The starting design was an antibody Fv set against a largely helical stretch of NLR family CARD domain-containing protein 4 (NLRC4, isoform 4).

Target: MNFIKDNSRALIQRMGMTVIKQITDDLFVWNVLNREEVNIICCEKVEQDAARGIIHMILKKGSESCNLFLKSLKEWNYPLFQDLNGQSLLTA

Starting Fv: VH: EVQLQESGPGLVQPSQSLSITCTVSGFSLDDYYIHWVRQSPGKGLEWLGVIRSEWFLLYNAAFISRLSISKDNSKSQVFFKMNSLQTNDTAIYFCVRSVGLTRAMDYWGQGTLVTVSA VL: DVLMTQTPLSLPVSLGDQASISCRSSQTLLGFSGYNYLEWYLQKPGQSPKLLIYKASNRASGVPDRFSGSGSGTDFTLKISRVEAADLGVYYCFQTSTGPFTFGGGTKLEIK

Folding the sequences together gives this model.
């Protein structure tokens, strides 16, 4: 939860639309987002607004939802996660 | 070489519990999802659940009241326990790997036959 | 739960024929990603299922190009352009759009 709060601006700016779409699908599969919430995110035309929507929703839903978001972020944009976490991207 | 191998009891009596161990090699359990799938003549293939971590665990709702999945990363093992077995739980049980939850199940174990009979 | 309906249940063919197997879902499998969360598996007798197609149309590694997947939303098709003996077995569609994940009932590809 604190990681997402502390990095929300960077996440909004840097996730990218392809990653946002994949994370949204994961969060729906994991029952973090319902169909209505996914539809709201899918209607956003600007990627920063879609990312902001996701981050706002998961922060309201609590720490487990935030942990699932981080799991999805690691899967689809591990370099961004590593950079924000302060770890080297060269870890093999 | 990526491998998954199920080890189960073979024969179980009705109302008893089933325990199956999936031992993996060639990859780290930290990095992958492990699904459980069973196959029976009457019902075909059924997805039972998936584990990645202690906090990431999703069960098929039809089984949630009697199914428990856990793992031990240090032993490269995933554990499947199902309570209150009946004869219609007779099936081949598989553990199956995927890279991501919505990515395909790329490596399957050979399966272990579990027969539930009096 | 998403119901997956496969047709036909049994498909007798001659070697070299084209085969076509249908899978219909009770809900759309199309994600926000633009991908359809549908997979095809082949189970040969005595073996575990093996992945053929993921995301409706992508062949898994090592799968011959005579296998092709198509469709979107709720209607999906697996085609085999020239059936070989190695292609015989039971084909399953599988969805990962909505939990719990569900399989189709299977289609047995067999020789006439």
């Amino acid at each position: 939860m604190n990681f997402i709060k502390d990095n929300s601006r960077a996440l909004i700016q840097r996730m990218g639309m392809t990653v946002i779409k994949q994370i949204t699908d994961d969060l729906f599969v994991w029952n973090v987002l319902n169909r209505e919430e996914v539809n709201i995110i899918c209607c956003e035309k600007v990627e920063q607004d879609a990312a902001r929507g996701i981050i706002h929703m998961i922060l309201k839903k609590g720490s487990e939802s935030c942990n699932l978001f981080l799991k999805s972020l690691k899967e689809w944009n591990y370099p961004l996660f590593q950079d924000l976490n302060g770890q080297s991207l060269l870890t093999a | 070489e990526v491998q998954l191998q199920e080890s189960g009891p073979g024969l179980v009596q009705p109302s008893q519990s089933l325990s199956i161990t999936c031992t993996v090699s060639g990859f780290s359990l930290d990095d992958y999802y492990i699904h459980w799938v069973r196959q029976s003549p009457g019902k075909g293939l059924e997805w039972l659940g998936v584990i990645r971590s202690e906090w990431f665990l999703l069960y098929n709702a039809a089984f949630i009241s009697r199914l428990s999945i856990s793992k031990d990363n240090s032993k490269s093992q995933v554990f499947f326990k199902m309570n209150s077995l009946q004869t219609n739980d007779t099936a081949i049980y598989f553990c199956v790997r995927s890279v991501g939850l919505t990515r395909a199940m790329d490596y399957w174990g050979q399966g272990t036959l579990v027969t539930v009979s009096a | 739960d998403v119901l997956m309906t496969q047709t036909p249940l049994s498909l007798p063919v001659s070697l070299g024929d084209q085969a076509s197997i249908s899978c219909r879902s009770s809900q759309t499998l199309l994600g926000f990603s633009g991908y359809n969360y549908l997979e095809w598996y082949l189970q040969k007798p005595g073996q575990s299922p093996k992945l053929l197609i993921y995301k409706a149309s992508n062949r898994a590694s090592g799968v011959p190009d005579r296998f092709s997947g198509s469709g979107s939303g709720t209607d999906f098709t697996l085609k085999i352009s020239r059936v070989e003996a190695a292609d015989l077995g039971v084909y399953y569609c599988f969805q990962t759009s909505t939990g719990p994940f569900t399989f189709g009932g299977g289609t047995k590809l067999e020789i006439k």

H: and L: mark the binder's heavy and light chains, each numbered sequentially, and unprefixed residues belong to the target. The structures were modelled, so every effect on binding here is a prediction, not a measurement.

In CDR-L1, L:Phe32 lay against Lys21, Thr24, Ile41 and Cys42, and its backbone joined L:Ser33 and L:Tyr37 in hydrogen bonding to Asp25. H:Phe56 and H:Leu101 rested on Trp30, while H:Thr102 and L:Phe101 met Val29.

## Step 1: H:102

H:Thr102 to Pro was expected to weaken the complex. The threonine had hydrogen bonded to Asp26 and leaned on Val29, whereas the variant could not be placed reliably. Proline may have constrained CDR-H3 unfavorably.

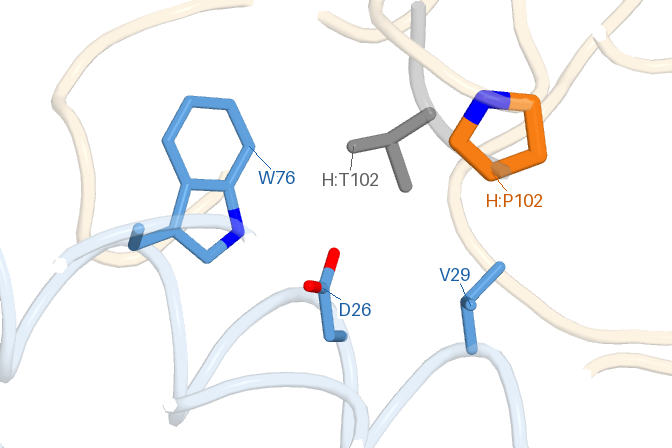
H:Thr102 to Pro near Asp26, Val29 and Trp76, with the old side chain gray, the new one orange and target residues blue. Dashes in these pictures mark polar contacts in a single prediction; only those that persist from model to model count as bonds in the text.

## Step 2: H:102 again

The H:Thr102 to Val variant showed predicted binding on par with the running best, still the starting design, and was not kept. Valine lost the Asp26 hydrogen bond but touched both Val29 and Trp30, and H:Arg103 gained a salt bridge to Asp26. The hydroxyl therefore seemed replaceable.

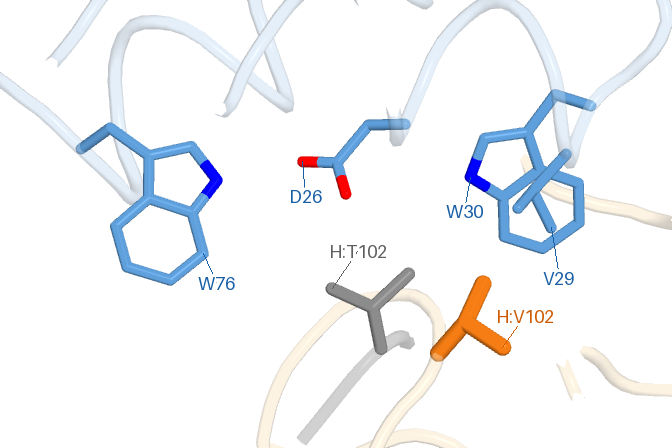
H:Thr102 to Val with Asp26, Val29, Trp30 and Trp76.

## Step 3: H:53 and L:99

H:Ser53 to Ala with L:Gly99 to Asp was predicted to impair binding. The serine had no stable contact, the glycine only grazed Val29, and the variant's placement was uncertain. A carboxylate beside Val29 could be costly, but the old contacts explained little.

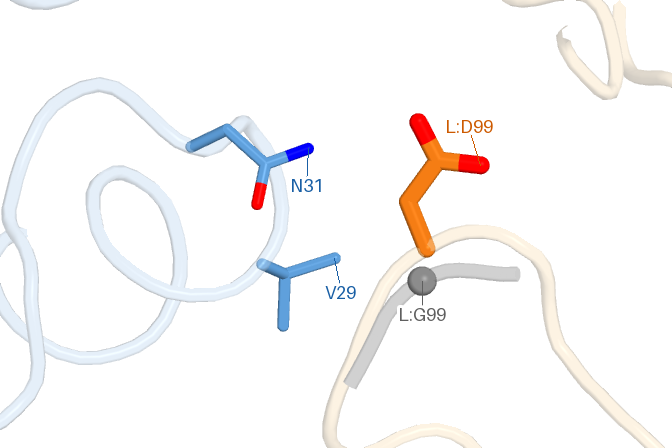
L:Gly99 to Asp beside Val29 and Asn31.

## Step 4: L:35 and L:37

L:Tyr35 to Gln with L:Tyr37 to His was predicted to weaken the complex greatly, and no dependable pose emerged. L:Tyr35 had rested on Gln22, while L:Tyr37 both packed against Asp25 and hydrogen bonded to it. The shorter histidine may not have reached that carboxylate, though neither substitution was tested alone.

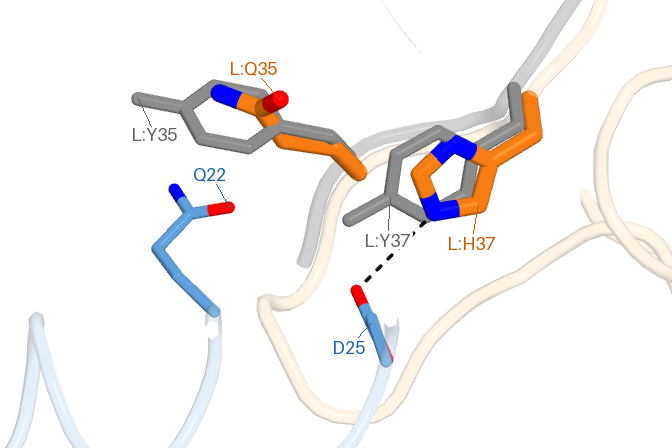
L:Tyr35 to Gln and L:Tyr37 to His with Gln22 and Asp25.

## Step 5: H:100 and L:32

The variant carrying H:Gly100 to Phe and L:Phe32 to Leu roughly matched the running best in computed binding, and was not adopted. Where glycine had only brushed Glu75, phenylalanine reached Asp26, Trp30, Leu68, Lys71 and Ser72. However, the pose shifted, H:Leu101 left Trp30 for Glu75, and the smaller L:Leu32 lost Ile41. Gains and losses may have cancelled.

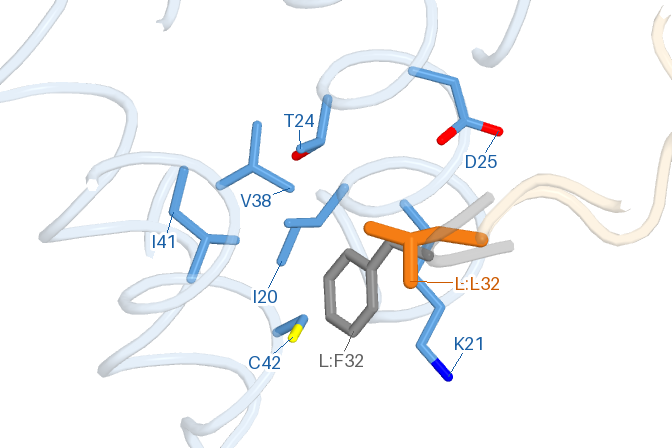
L:Phe32 to Leu among Ile20, Lys21, Thr24, Asp25, Val38, Ile41 and Cys42.

## Step 6: H:56, L:37 and L:101

H:Phe56 to Thr, L:Tyr37 to Glu and L:Phe101 to Trp together were predicted to impair binding severely. The original rings had covered Trp30 and Leu68, Asp25, and Val29, respectively. The variant had no trustworthy pose, but lost hydrophobic surface and a glutamate facing Asp25 were plausible liabilities.

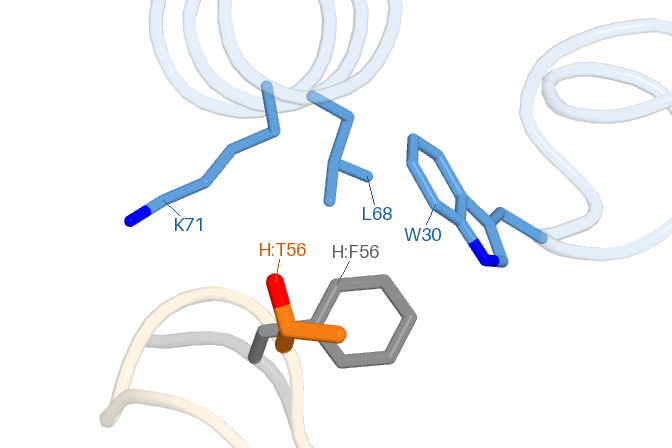
H:Phe56 to Thr with Trp30, Leu68 and Lys71, the variant overlaid on the earlier pose.

## Step 7: H:56 and L:32

H:Phe56 to Tyr with L:Phe32 to Gly was expected to weaken the complex, and the modelling settled on no clear arrangement. Glycine removed the ring lying against Lys21, Thr24, Ile41 and Cys42, while tyrosine added a hydroxyl to the ring beside Trp30 and Leu68. Either could have contributed.

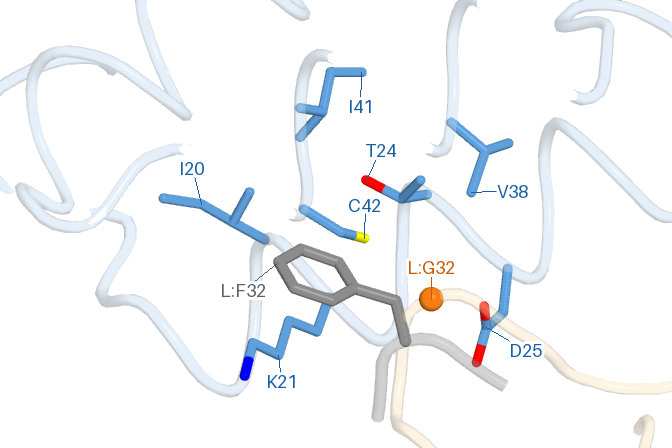
L:Phe32 to Gly among Ile20, Lys21, Thr24, Asp25, Val38, Ile41 and Cys42.

## Step 8: H:54 and L:35

The variant with H:Glu54 to Asp and L:Tyr35 to Leu was predicted to bind more strongly, and became the running best. Neither acid at H:54 held a steady contact, and leucine only skimmed Gln22, where tyrosine had packed. The contacts did not explain the gain, but the L:35 ring appeared dispensable.

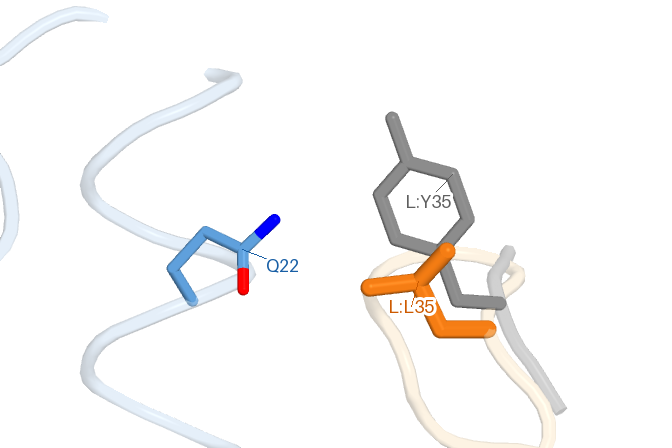
L:Tyr35 to Leu beside Gln22.

## Step 9: H:56, H:100 and L:31

H:Phe56 to Val, H:Gly100 to His and L:Gly31 to Lys were computed to impair binding greatly, and left the pose unresolved. The phenylalanine had spanned Trp30, Leu68 and Lys71, a reach valine was unlikely to match. The glycines had only grazed Glu75 and Asp25, and the three effects could not be separated.

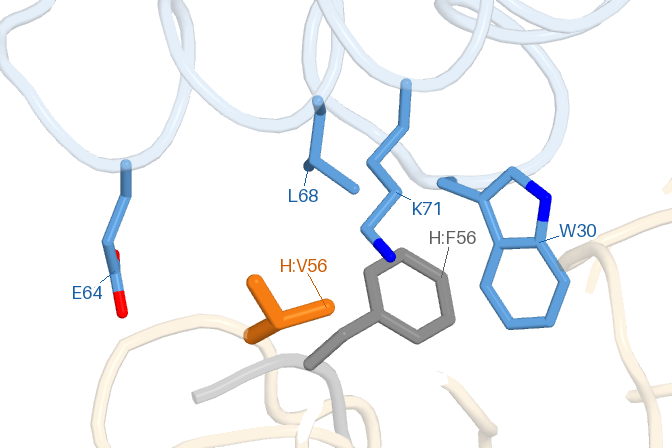
H:Phe56 to Val with Trp30, Glu64, Leu68 and Lys71.

## Step 10: H:53, H:55 and L:31

H:Ser53 to Asp, H:Trp55 to Glu and L:Gly31 to Tyr were predicted to weaken the complex sharply. The tryptophan had lain across Asn67, Leu68 and Lys71, while the serine and glycine made marginal contact with Lys71 and Asp25. No reliable pose remained. Acids near Lys71 might have looked attractive, but perhaps could not make up for the lost indole.

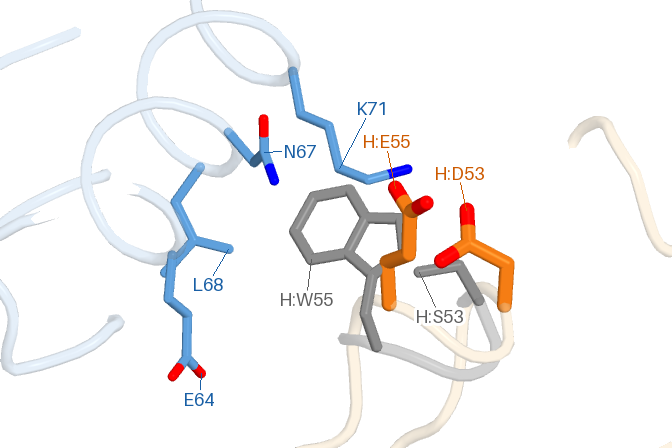
H:Trp55 to Glu and H:Ser53 to Asp with Glu64, Asn67, Leu68 and Lys71, the variant overlaid on the earlier pose.

## Step 11: H:101 and L:96

The variant with H:Leu101 to Pro and L:Thr96 to Pro was expected to bind far more weakly, and could not be positioned with confidence. The leucine had packed against Val29 and Trp30, while the threonine scarcely met Val29. Prolines may have both reduced packing and distorted the two CDR3 loops.

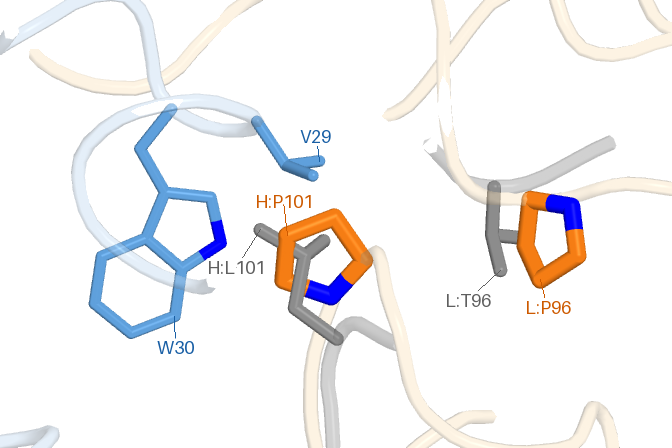
H:Leu101 to Pro and L:Thr96 to Pro near Val29 and Trp30.

## Step 12: L:31 and L:99

L:Gly31 to Leu with L:Gly99 to Met was predicted to improve binding, and both were carried forward. Leucine turned a glancing contact with Asp25 into packing on Asp25 and Phe28. Methionine gave up glycine's backbone hydrogen bond to Val29 and only brushed Val29 and Asn31. H:Leu101 also lost Val29, and L:Thr98 lost Phe28. The new leucine packing offered a likely, though unproven, explanation.

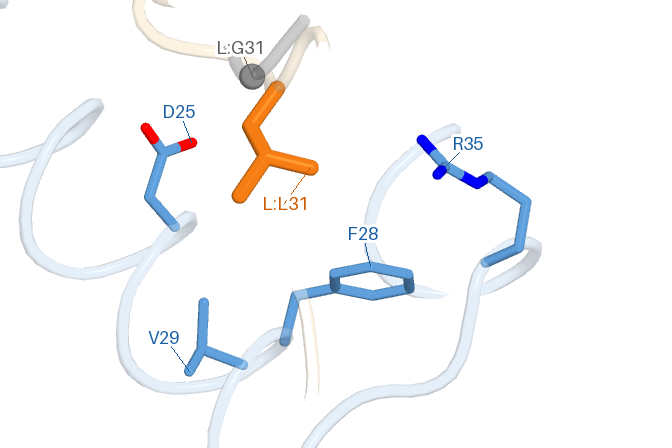
L:Gly31 to Leu with Asp25, Phe28, Val29 and Arg35.

## Step 13: H:58

H:Leu58 to Asn was expected to strengthen the complex, and entered the running best. Both side chains packed on Trp30, but H:Leu101 gained a backbone hydrogen bond to Glu75. This lone substitution may thus have acted indirectly, letting CDR-H3 settle differently.

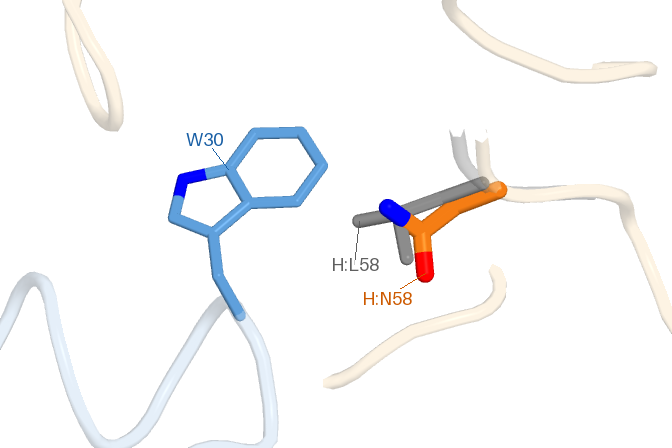
H:Leu58 to Asn beside Trp30, the old binder overlaid on the new pose.

## Step 14: H:99 and L:32

The variant with H:Val99 to Lys and L:Phe32 to Trp was predicted to bind about as well as the running best, and was set aside. Neither residue at H:99 engaged the target consistently. Tryptophan kept the phenylalanine's contacts and added Met17 and Ile20, and L:Met99 packed on Asn31, yet the wider coverage brought no clear predicted gain.

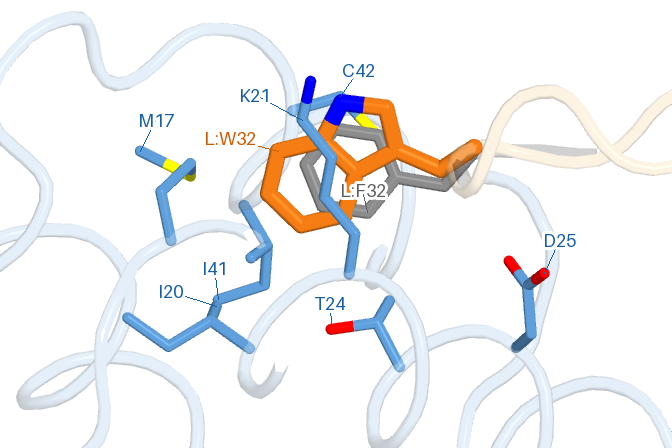
L:Phe32 to Trp among Met17, Ile20, Lys21, Thr24, Asp25, Ile41 and Cys42.

## Step 15: H:33, H:102 and L:32

H:Tyr33 to Asp, H:Thr102 to Asn and L:Phe32 to Trp were computed to improve binding, and all three were kept. Aspartate formed a salt bridge with Lys71, which tyrosine had hardly touched. H:Ser53 gained a hydrogen bond to that lysine, while H:Arg52 left its like-charged neighborhood and packed on Trp30. H:Phe56 met Glu64, and H:Trp55 lost Asn67 and Lys71.

Asparagine dropped the threonine's contacts with Asp26 and Val29, and tryptophan again reached Met17 and Ile20. Given step 14, better charge pairing around Lys71 was an appealing explanation, but no variant isolated it.

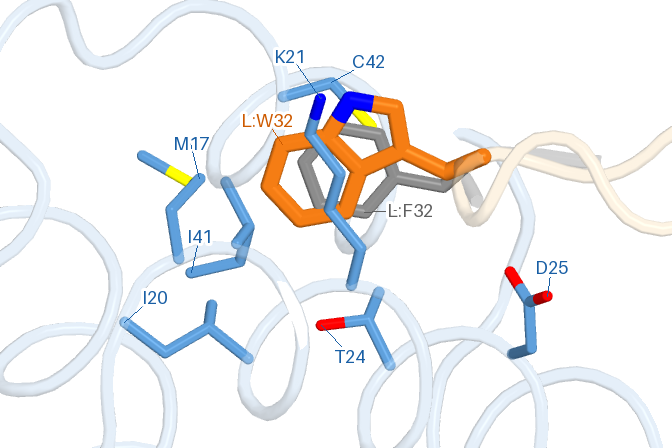
L:Phe32 to Trp with Met17, Ile20, Lys21, Thr24, Asp25, Ile41 and Cys42.

## Step 16: H:30, H:101 and H:102

H:Asp30 to Thr, H:Leu101 to Pro and H:Asn102 to Pro were predicted to weaken the complex. H:30 and H:102 had no steady contact before or after. The leucine had packed on Asp26, Trp30, Leu68, Lys71 and Ser72, with a backbone hydrogen bond to Glu75. Proline, which lacks a backbone NH, merely rested on Glu75 and Trp76. L:Phe101 picked up Trp30, apparently without compensating.

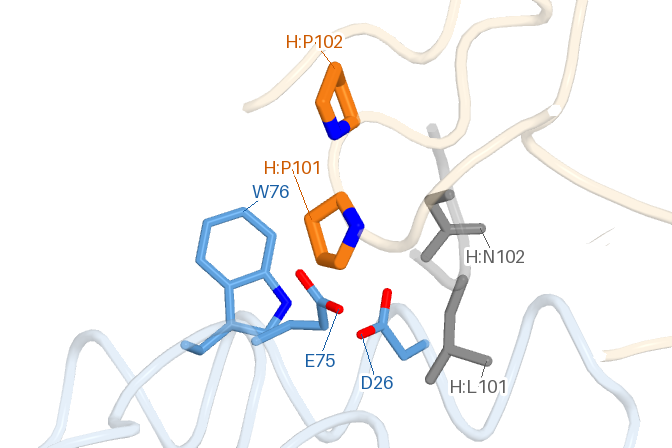
H:Leu101 to Pro and H:Asn102 to Pro with Asp26, Glu75 and Trp76, the old binder overlaid on the new pose.

## The final design and what the target wants

The best design came from step 15 and retained the substitutions of steps 8, 12 and 13. Its modelled interface was confident, and its predicted binding was far better than that of the start.

Final Fv: VH: EVQLQESGPGLVQPSQSLSITCTVSGFSLDDYDIHWVRQSPGKGLEWLGVIRSDWFLNYNAAFISRLSISKDNSKSQVFFKMNSLQTNDTAIYFCVRSVGLNRAMDYWGQGTLVTVSA VL: DVLMTQTPLSLPVSLGDQASISCRSSQTLLLWSGLNYLEWYLQKPGQSPKLLIYKASNRASGVPDRFSGSGSGTDFTLKISRVEAADLGVYYCFQTSTMPFTFGGGTKLEIK

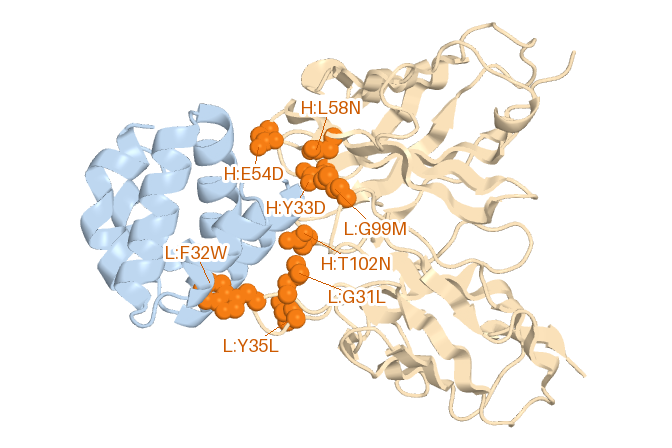
The final complex, with the target pale blue, the binder pale orange and side chains that differ from the start as orange spheres.

The predictions favored a large hydrophobic side chain at L:32, phenylalanine or tryptophan, against the patch around Lys21, Ile41 and Cys42. Beside it, they favored neutral hydrogen bond donors for Asp25, supplied by L:Ser33, L:Tyr37 and the CDR-L1 backbone, with L:Leu31 covering Phe28 and L:Phe101 on Val29.

Trp30 was the other hub, surrounded by H:Val50, H:Arg52, H:Asn58, L:Met99 and H:Leu101, whose aliphatic side chain also reached Leu68. At Lys71, the models favored an acid at H:33 supported by the H:Ser53 hydroxyl. H:102 tolerated threonine, valine or asparagine.

The predictions argued against proline at H:101 or H:102 and against stripping the L:32 side chain. Every variant replacing H:Trp55, H:Phe56 or L:Tyr37 also had weaker predicted binding, although always alongside other substitutions, so those rings looked worth keeping without being shown to be individually essential.